Side-chain replacements in an antibody Fv against an HPt domain-containing protein

The starting design was an antibody Fv with no reliably predicted position on its target, an HPt domain-containing protein from Planctomycetota. Nothing here was measured in an experiment: structures and binding effects alike were computed predictions.

Target sequence, possibly one domain of the protein: MNAKSDMSKLSSEQRQRFASAIERVGDDEDILIVLAEMASEDAPVLMKKLEGEISNGFFDAAAQTAHALKGLLSTFETGEPVEGLQSLIDSARQGDEKETTQLFNSLKPELLNLVDLVSQLP

Starting design: VH: QVQLVQSGAEVKKPGASVKVSCKASGYNVTLYPLEWVRQAPRQGLEWMGEIDFKDGDTRLNQKFKDRVTMTRDTSTSTVYMELSSLRSEDTAVYYCARGSYFLPMPYWGQGTLVTVSS VL: DIVMTQTPLSLSVTPGQPASISCRSSQSLLSDFGYNNLYWYLHKPGQPPQLLIYEGYMRQSGVPDRFSGSGSGTDFTLKISRVEAEDVGVYYCMQDFDDLYTFGGGTKVEIK

Backbone model:
Amino acid sequence: MNAKSDMSKLSSEQRQRFASAIERVGDDEDILIVLAEMASEDAPVLMKKLEGEISNGFFDAAAQTAHALKGLLSTFETGEPVEGLQSLIDSARQGDEKETTQLFNSLKPELLNLVDLVSQLP
Amino acid sequence: QVQLVQSGAEVKKPGASVKVSCKASGYNVTLYPLEWVRQAPRQGLEWMGEIDFKDGDTRLNQKFKDRVTMTRDTSTSTVYMELSSLRSEDTAVYYCARGSYFLPMPYWGQGTLVTVSS
Amino acid sequence: DIVMTQTPLSLSVTPGQPASISCRSSQSLLSDFGYNNLYWYLHKPGQPPQLLIYEGYMRQSGVPDRFSGSGSGTDFTLKISRVEAEDVGVYYCMQDFDDLYTFGGGTKVEIK
């Protein structure tokens, strides 16, 4: 029996999925849980804001919103789908409506799934 | 879910003080400050100030700076707003409210009626 | 300080008809990133205020699509396409551009 897992507030699956995130916060699961609470509230708002900005053609605002969302989620995931937000940021800054819309539509399901997993942390 | 539960209605005489409480639950109270907003019957909504639960720092509307004190009790997850030197114009419903990072004040307490009768 | 001015002060509406409320700020609320620091709240009798619209046009979760916000900079409008009985109350615009929360004076909407 691992003494660390006996004191953990996270399930075995959660510790495995977020092992790299736990390491990035210095193995302090309580820090990760606090950051997850913030992301659980704020990431859905940023997602809705980003979708609206892309739909209305506000690409400078969309780039800033995507940057904020990437920063918020980077604690939990450094690969896809969070890495893909950088491509979205770059496309929005170029004002490329078609590419920005396509990138967002492809990232959205994976981002929503990540947010859901993060929101399940205690 | 986020809940903000306020103390009950109060009746005060002019010149007295009132202290309204707001107990926060359903989230980590250190993440977001709490706001105080009032609505007088003949006036609109009026922001009074905010208190950061983590360190007790405040930002106050200058209109109220000399009469309002905001404090918090971390052990009970409760903030307090005290308004002194009450006048009849201070009769209002007093609300605590909480923002999020991107939304000001989507969450509100039930309100506390303070009546100042001359 | 930023001053928020609402018109009209009150509005009496036949049910099912549209309503339009104007809000003006003494200075631009448009951020350097192209979004507006402008919000709309509804204060119904006996209830706490309710956030309806953020960033000038985005509907808060649970707000019906008959509510829409528009405008930018200093001039903003809230529209109700078809007023219903539950829409009665006082509508406020609010700004947070300067890290202070300033409400407009309110617009009372009632059914005639």

HC and LC mark residues of the binder's heavy and light chains. Numbering runs sequentially along each chain and follows no antibody scheme. Each trial made one replacement in the template, meaning the best design so far, and was compared with it.

Trial 1 made the replacement LC E55→W in CDR-L2, and predicted binding was weaker. A negatively charged side chain gave way to a bulky aromatic one. Neither design could be placed with confidence, so no contact explained the difference, and the starting design remained the template.

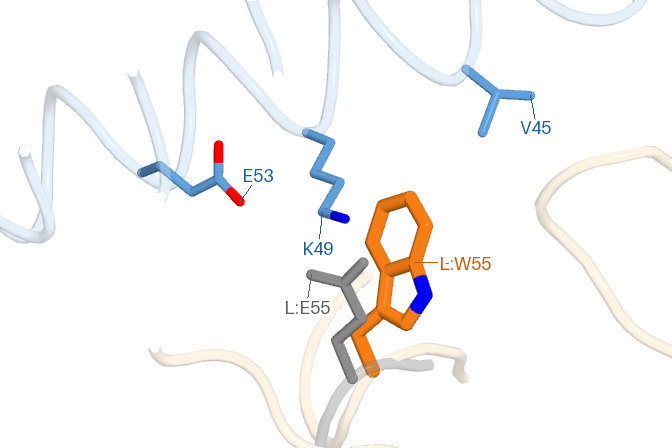
LC E55→W with target V45, K49 and E53, showing the old side chain in gray, the new one in orange and target residues in blue. Here and below, any dashes link polar atoms that lie close in one sampled model; the text follows the consensus of the predictions, so the two can differ.

Trial 2, LC Y57→L in the same loop, was disfavored by the calculation. Leucine kept hydrophobic character but gave up the ring and hydroxyl. The binding position was still uncertain, leaving the cause open, and tyrosine was kept.

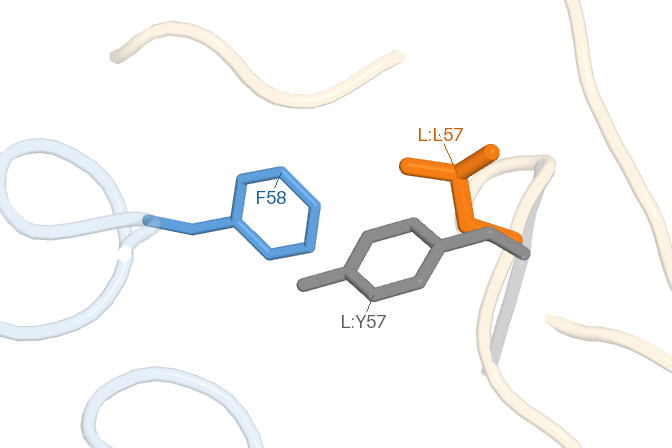
LC Y57→L with target F58, the old binder laid onto the new pose.

In trial 3, HC Y32→T in CDR-H1 was inferior by the score. Threonine offered a hydroxyl on a much shorter side chain, but without a dependable complex the loss could not be traced to a contact. The template was unchanged.

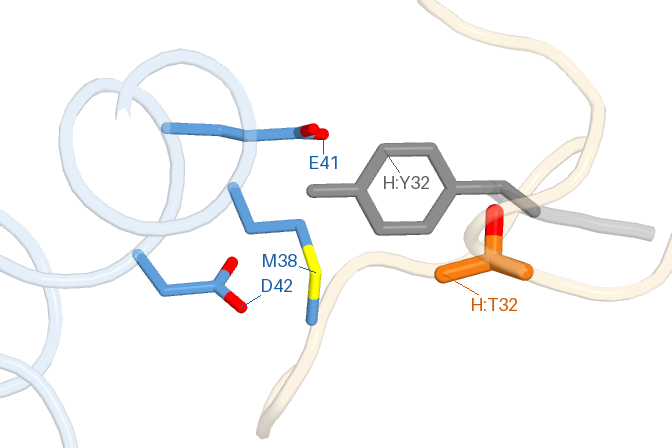
HC Y32→T with target M38, E41 and D42.

Trial 4 introduced HC F102→Y in CDR-H3, and the modelled interface improved. The Fv now had a well-defined position, with the tyrosine resting against target D42, L46 and A68, all in helices. Only a hydroxyl had been added, so a ring with a polar tip may have suited this partly hydrophobic, partly charged patch, although no hydrogen bond from it was identified. This variant became the template.

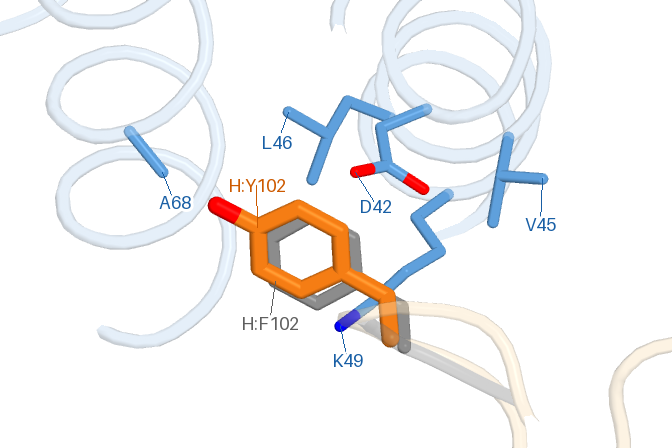
HC F102→Y with target D42, V45, L46, K49 and A68.

With LC F33→N in CDR-L1, trial 5 gave much weaker predicted binding. Phenylalanine had lain against target Q64, while its backbone formed a hydrogen bond with the backbone of target A61. The asparagine variant had no reliable placement and was dropped. Asparagine could in principle make the same backbone bond, which suggested that the ring mattered for packing or for holding the loop in position.

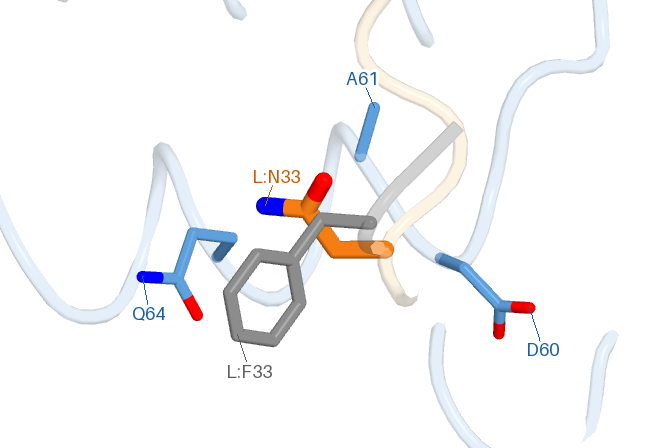
LC F33→N with target D60, A61 and Q64.

Trial 6, LC R59→K in CDR-L2, left predicted binding about the same. Both residues made a backbone hydrogen bond to target K48. A bond of this kind depends little on the side chain, and the positive charge was conserved, which probably explained the tolerance. The template kept arginine.

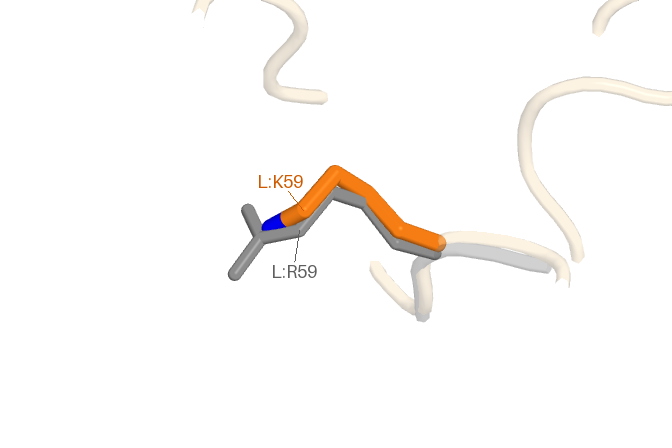
LC R59→K, with no target residue close enough to be drawn.

Trial 7 tested LC M58→Y in CDR-L2, which the calculation strongly disfavored. Methionine had fitted against target K48 and G52, whereas the tyrosine variant could not be positioned with confidence. Glycine leaves a shallow hollow on a helix, and a flexible methionine plausibly followed that surface better than a broad, rigid ring. Methionine stayed.

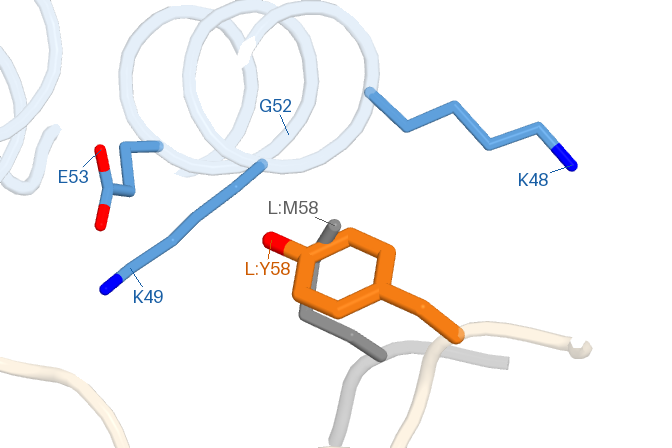
LC M58→Y with target K48, K49, G52 and E53.

In trial 8, HC L31→Y in CDR-H1 made the modelled interface deteriorate sharply. Leucine had been in contact with target E37 and M38, and with tyrosine the arrangement of the complex became uncertain. The larger side chain may have had too little room against this helix. Leucine was retained.

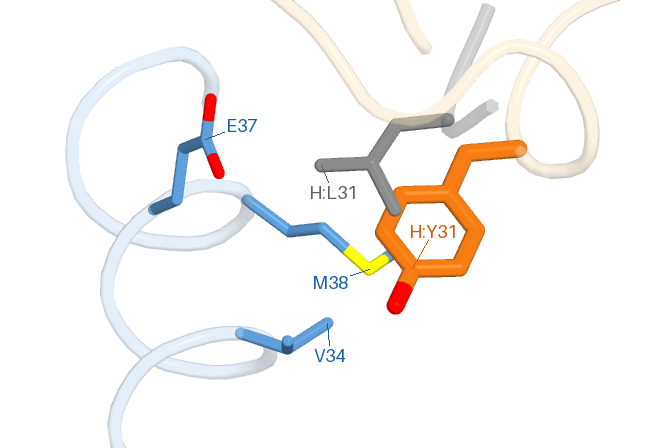
HC L31→Y with target V34, E37 and M38.

Trial 9, LC Y57→H in CDR-L2, was far inferior by the score. In the template, tyrosine leaned on target N56 and F58, where a helix gave way to a loop. The histidine variant lost its defined position and was set aside. Its smaller, more polar ring was probably a poor substitute beside the target's phenylalanine.

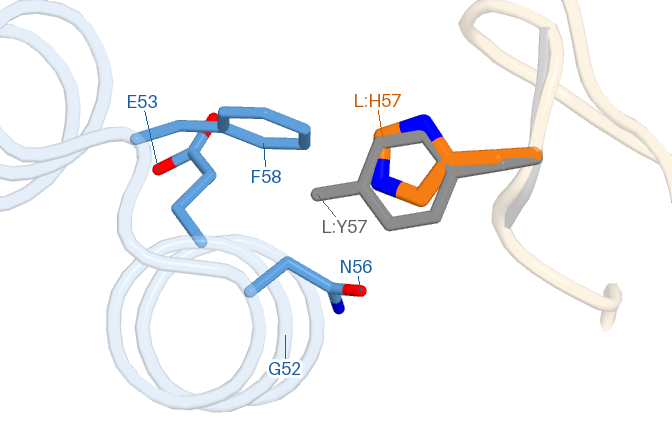
LC Y57→H with target G52, E53, N56 and F58, the variant laid onto the earlier design's pose.

Trial 10 made LC Y57→M, and predicted binding was much weaker. Where tyrosine had met target N56 and F58, no trustworthy contacts could be assigned to methionine. Together with the leucine result, this suggested that hydrophobic character alone was insufficient here. Tyrosine again stayed.

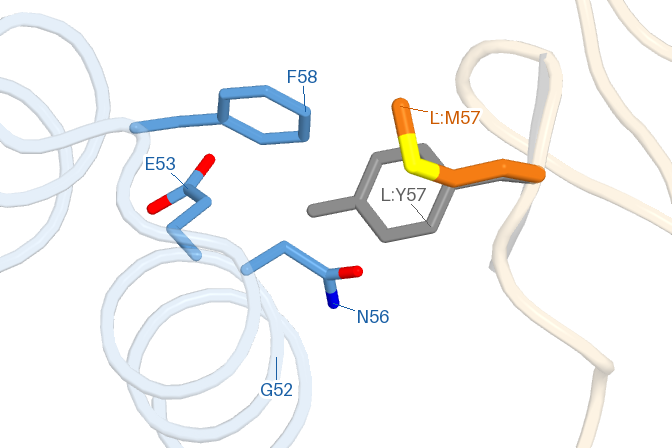
LC Y57→M with target G52, E53, N56 and F58, the variant laid onto the earlier design's pose.

Trial 11 made HC N28→T in CDR-H1, and predicted binding was much stronger. Asparagine had formed a backbone hydrogen bond to target E37. Threonine kept it and added a side-chain hydrogen bond to the same glutamate, presumably because its short, branched side chain held a hydroxyl at a suitable distance from the carboxylate. Elsewhere, LC Y54 lost its contact with target K49, a cost that was apparently outweighed. HC T28 joined HC Y102 in the template.

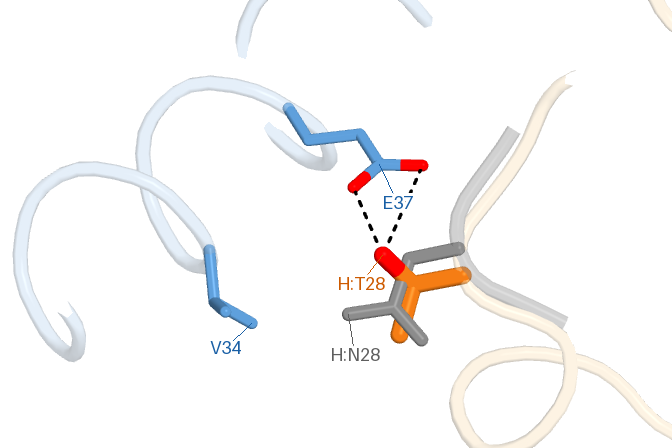
HC N28→T with target V34 and E37.

In trial 12, LC Q60→W in CDR-L2 was disfavored by the calculation. Glutamine had only grazed target K48, while tryptophan settled against target V45. A new hydrophobic contact might have been expected to help, so the contacts did not explain this result. The replacement was not carried forward.

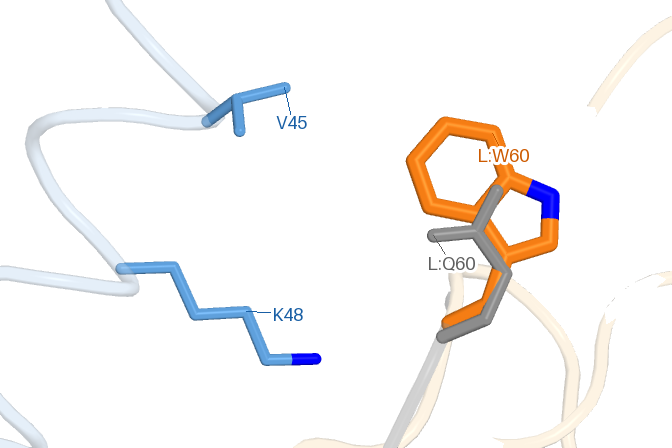
LC Q60→W with target V45 and K48.

Trial 13 repeated LC R59→K on the newer template, and the two designs were about level by the score. The backbone hydrogen bond to target K48 again persisted, consistent with either basic side chain serving here. Arginine remained in place.

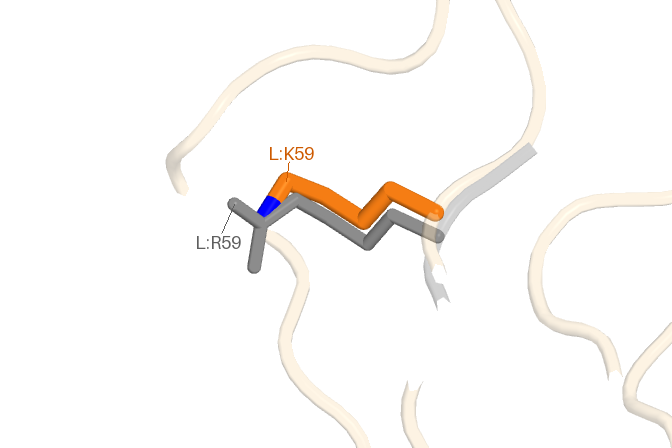
LC R59→K, with no target residue near enough to appear.

Trial 14, HC Y101→N in CDR-H3, was favored by the calculation. For all its size, tyrosine had made only marginal contact with target D42. Asparagine sat against that aspartate and formed a hydrogen bond with it, so the compact amide seemed better placed to donate to the carboxylate. HC N101 entered the template.

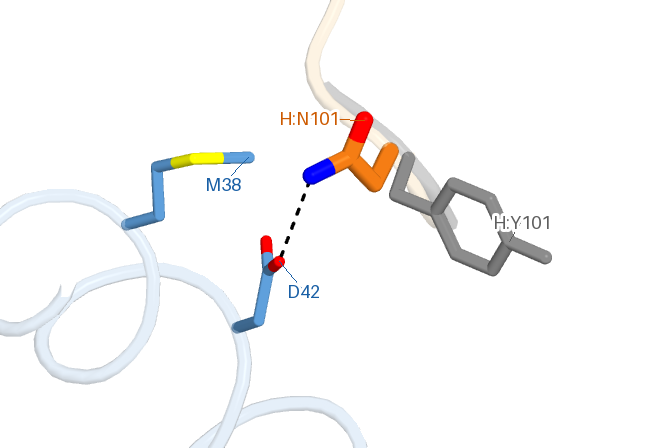
HC Y101→N with target M38 and D42.

Trial 15 returned to LC Y57→M, and the modelled interface deteriorated. In this template, tyrosine lay against target G52 and F58. The methionine variant now kept a defined position, contacting target N56 and F58, and the penalty was smaller than in trial 10. The intervening HC replacements may have steadied the complex, but tyrosine's broad, flat ring still appeared to suit the site better and was kept.

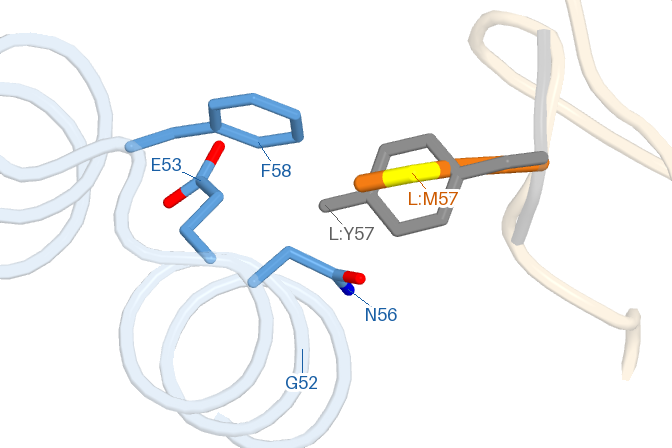
LC Y57→M with target G52, E53, N56 and F58.

The best design overall was that of trial 14, carrying HC N28→T, HC Y101→N and HC F102→Y. Its predicted binding was much stronger than that of the starting design, and its interface was modelled with confidence.

Final design: VH: QVQLVQSGAEVKKPGASVKVSCKASGYTVTLYPLEWVRQAPRQGLEWMGEIDFKDGDTRLNQKFKDRVTMTRDTSTSTVYMELSSLRSEDTAVYYCARGSNYLPMPYWGQGTLVTVSS VL: DIVMTQTPLSLSVTPGQPASISCRSSQSLLSDFGYNNLYWYLHKPGQPPQLLIYEGYMRQSGVPDRFSGSGSGTDFTLKISRVEAEDVGVYYCMQDFDDLYTFGGGTKVEIK

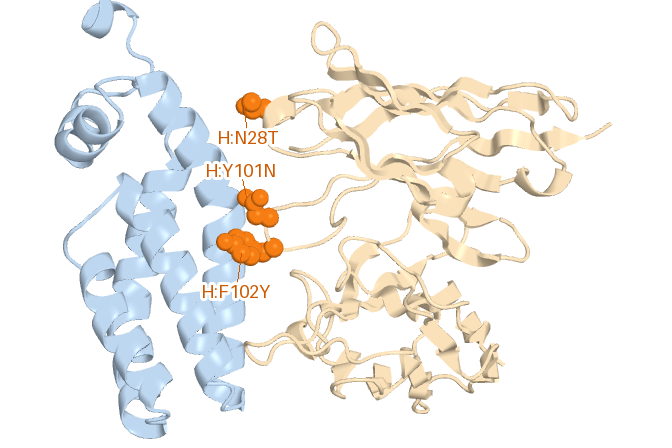
The whole final complex, with the target in pale blue, the binder in pale orange and side chains that differ from the start as orange spheres.

Against this largely helical site, the predictions favored compact hydrogen-bond donors facing the acidic residues: threonine at HC 28 for target E37, and asparagine at HC 101 for target D42. They preferred tyrosine to phenylalanine at HC 102, against target D42, L46 and A68, and leucine to tyrosine at HC 31, against target V34, E37 and M38. HC R98 formed a salt bridge with target E41, HC S100 touched the same glutamate, and HC L103 met target V45, though these positions were never varied.

On the light chain, the predictions favored phenylalanine at LC 33 beside target A61 and Q64, tyrosine at LC 57 against target G52 and F58, and flexible methionine at LC 58 across target K48, K49 and G52. LC E55 formed a salt bridge with target K49, despite lying near the like charge of target E53. Either arginine or lysine served at LC 59, where the bond to target K48 involved the backbone. The replacements to avoid, by these calculations, were bulky aromatics at HC 31, LC 55, LC 58 and LC 60, and the loss of the existing large rings at HC 32, LC 33 and LC 57, with the caution that HC 32 and LC 55 were tested only while the binding position was uncertain.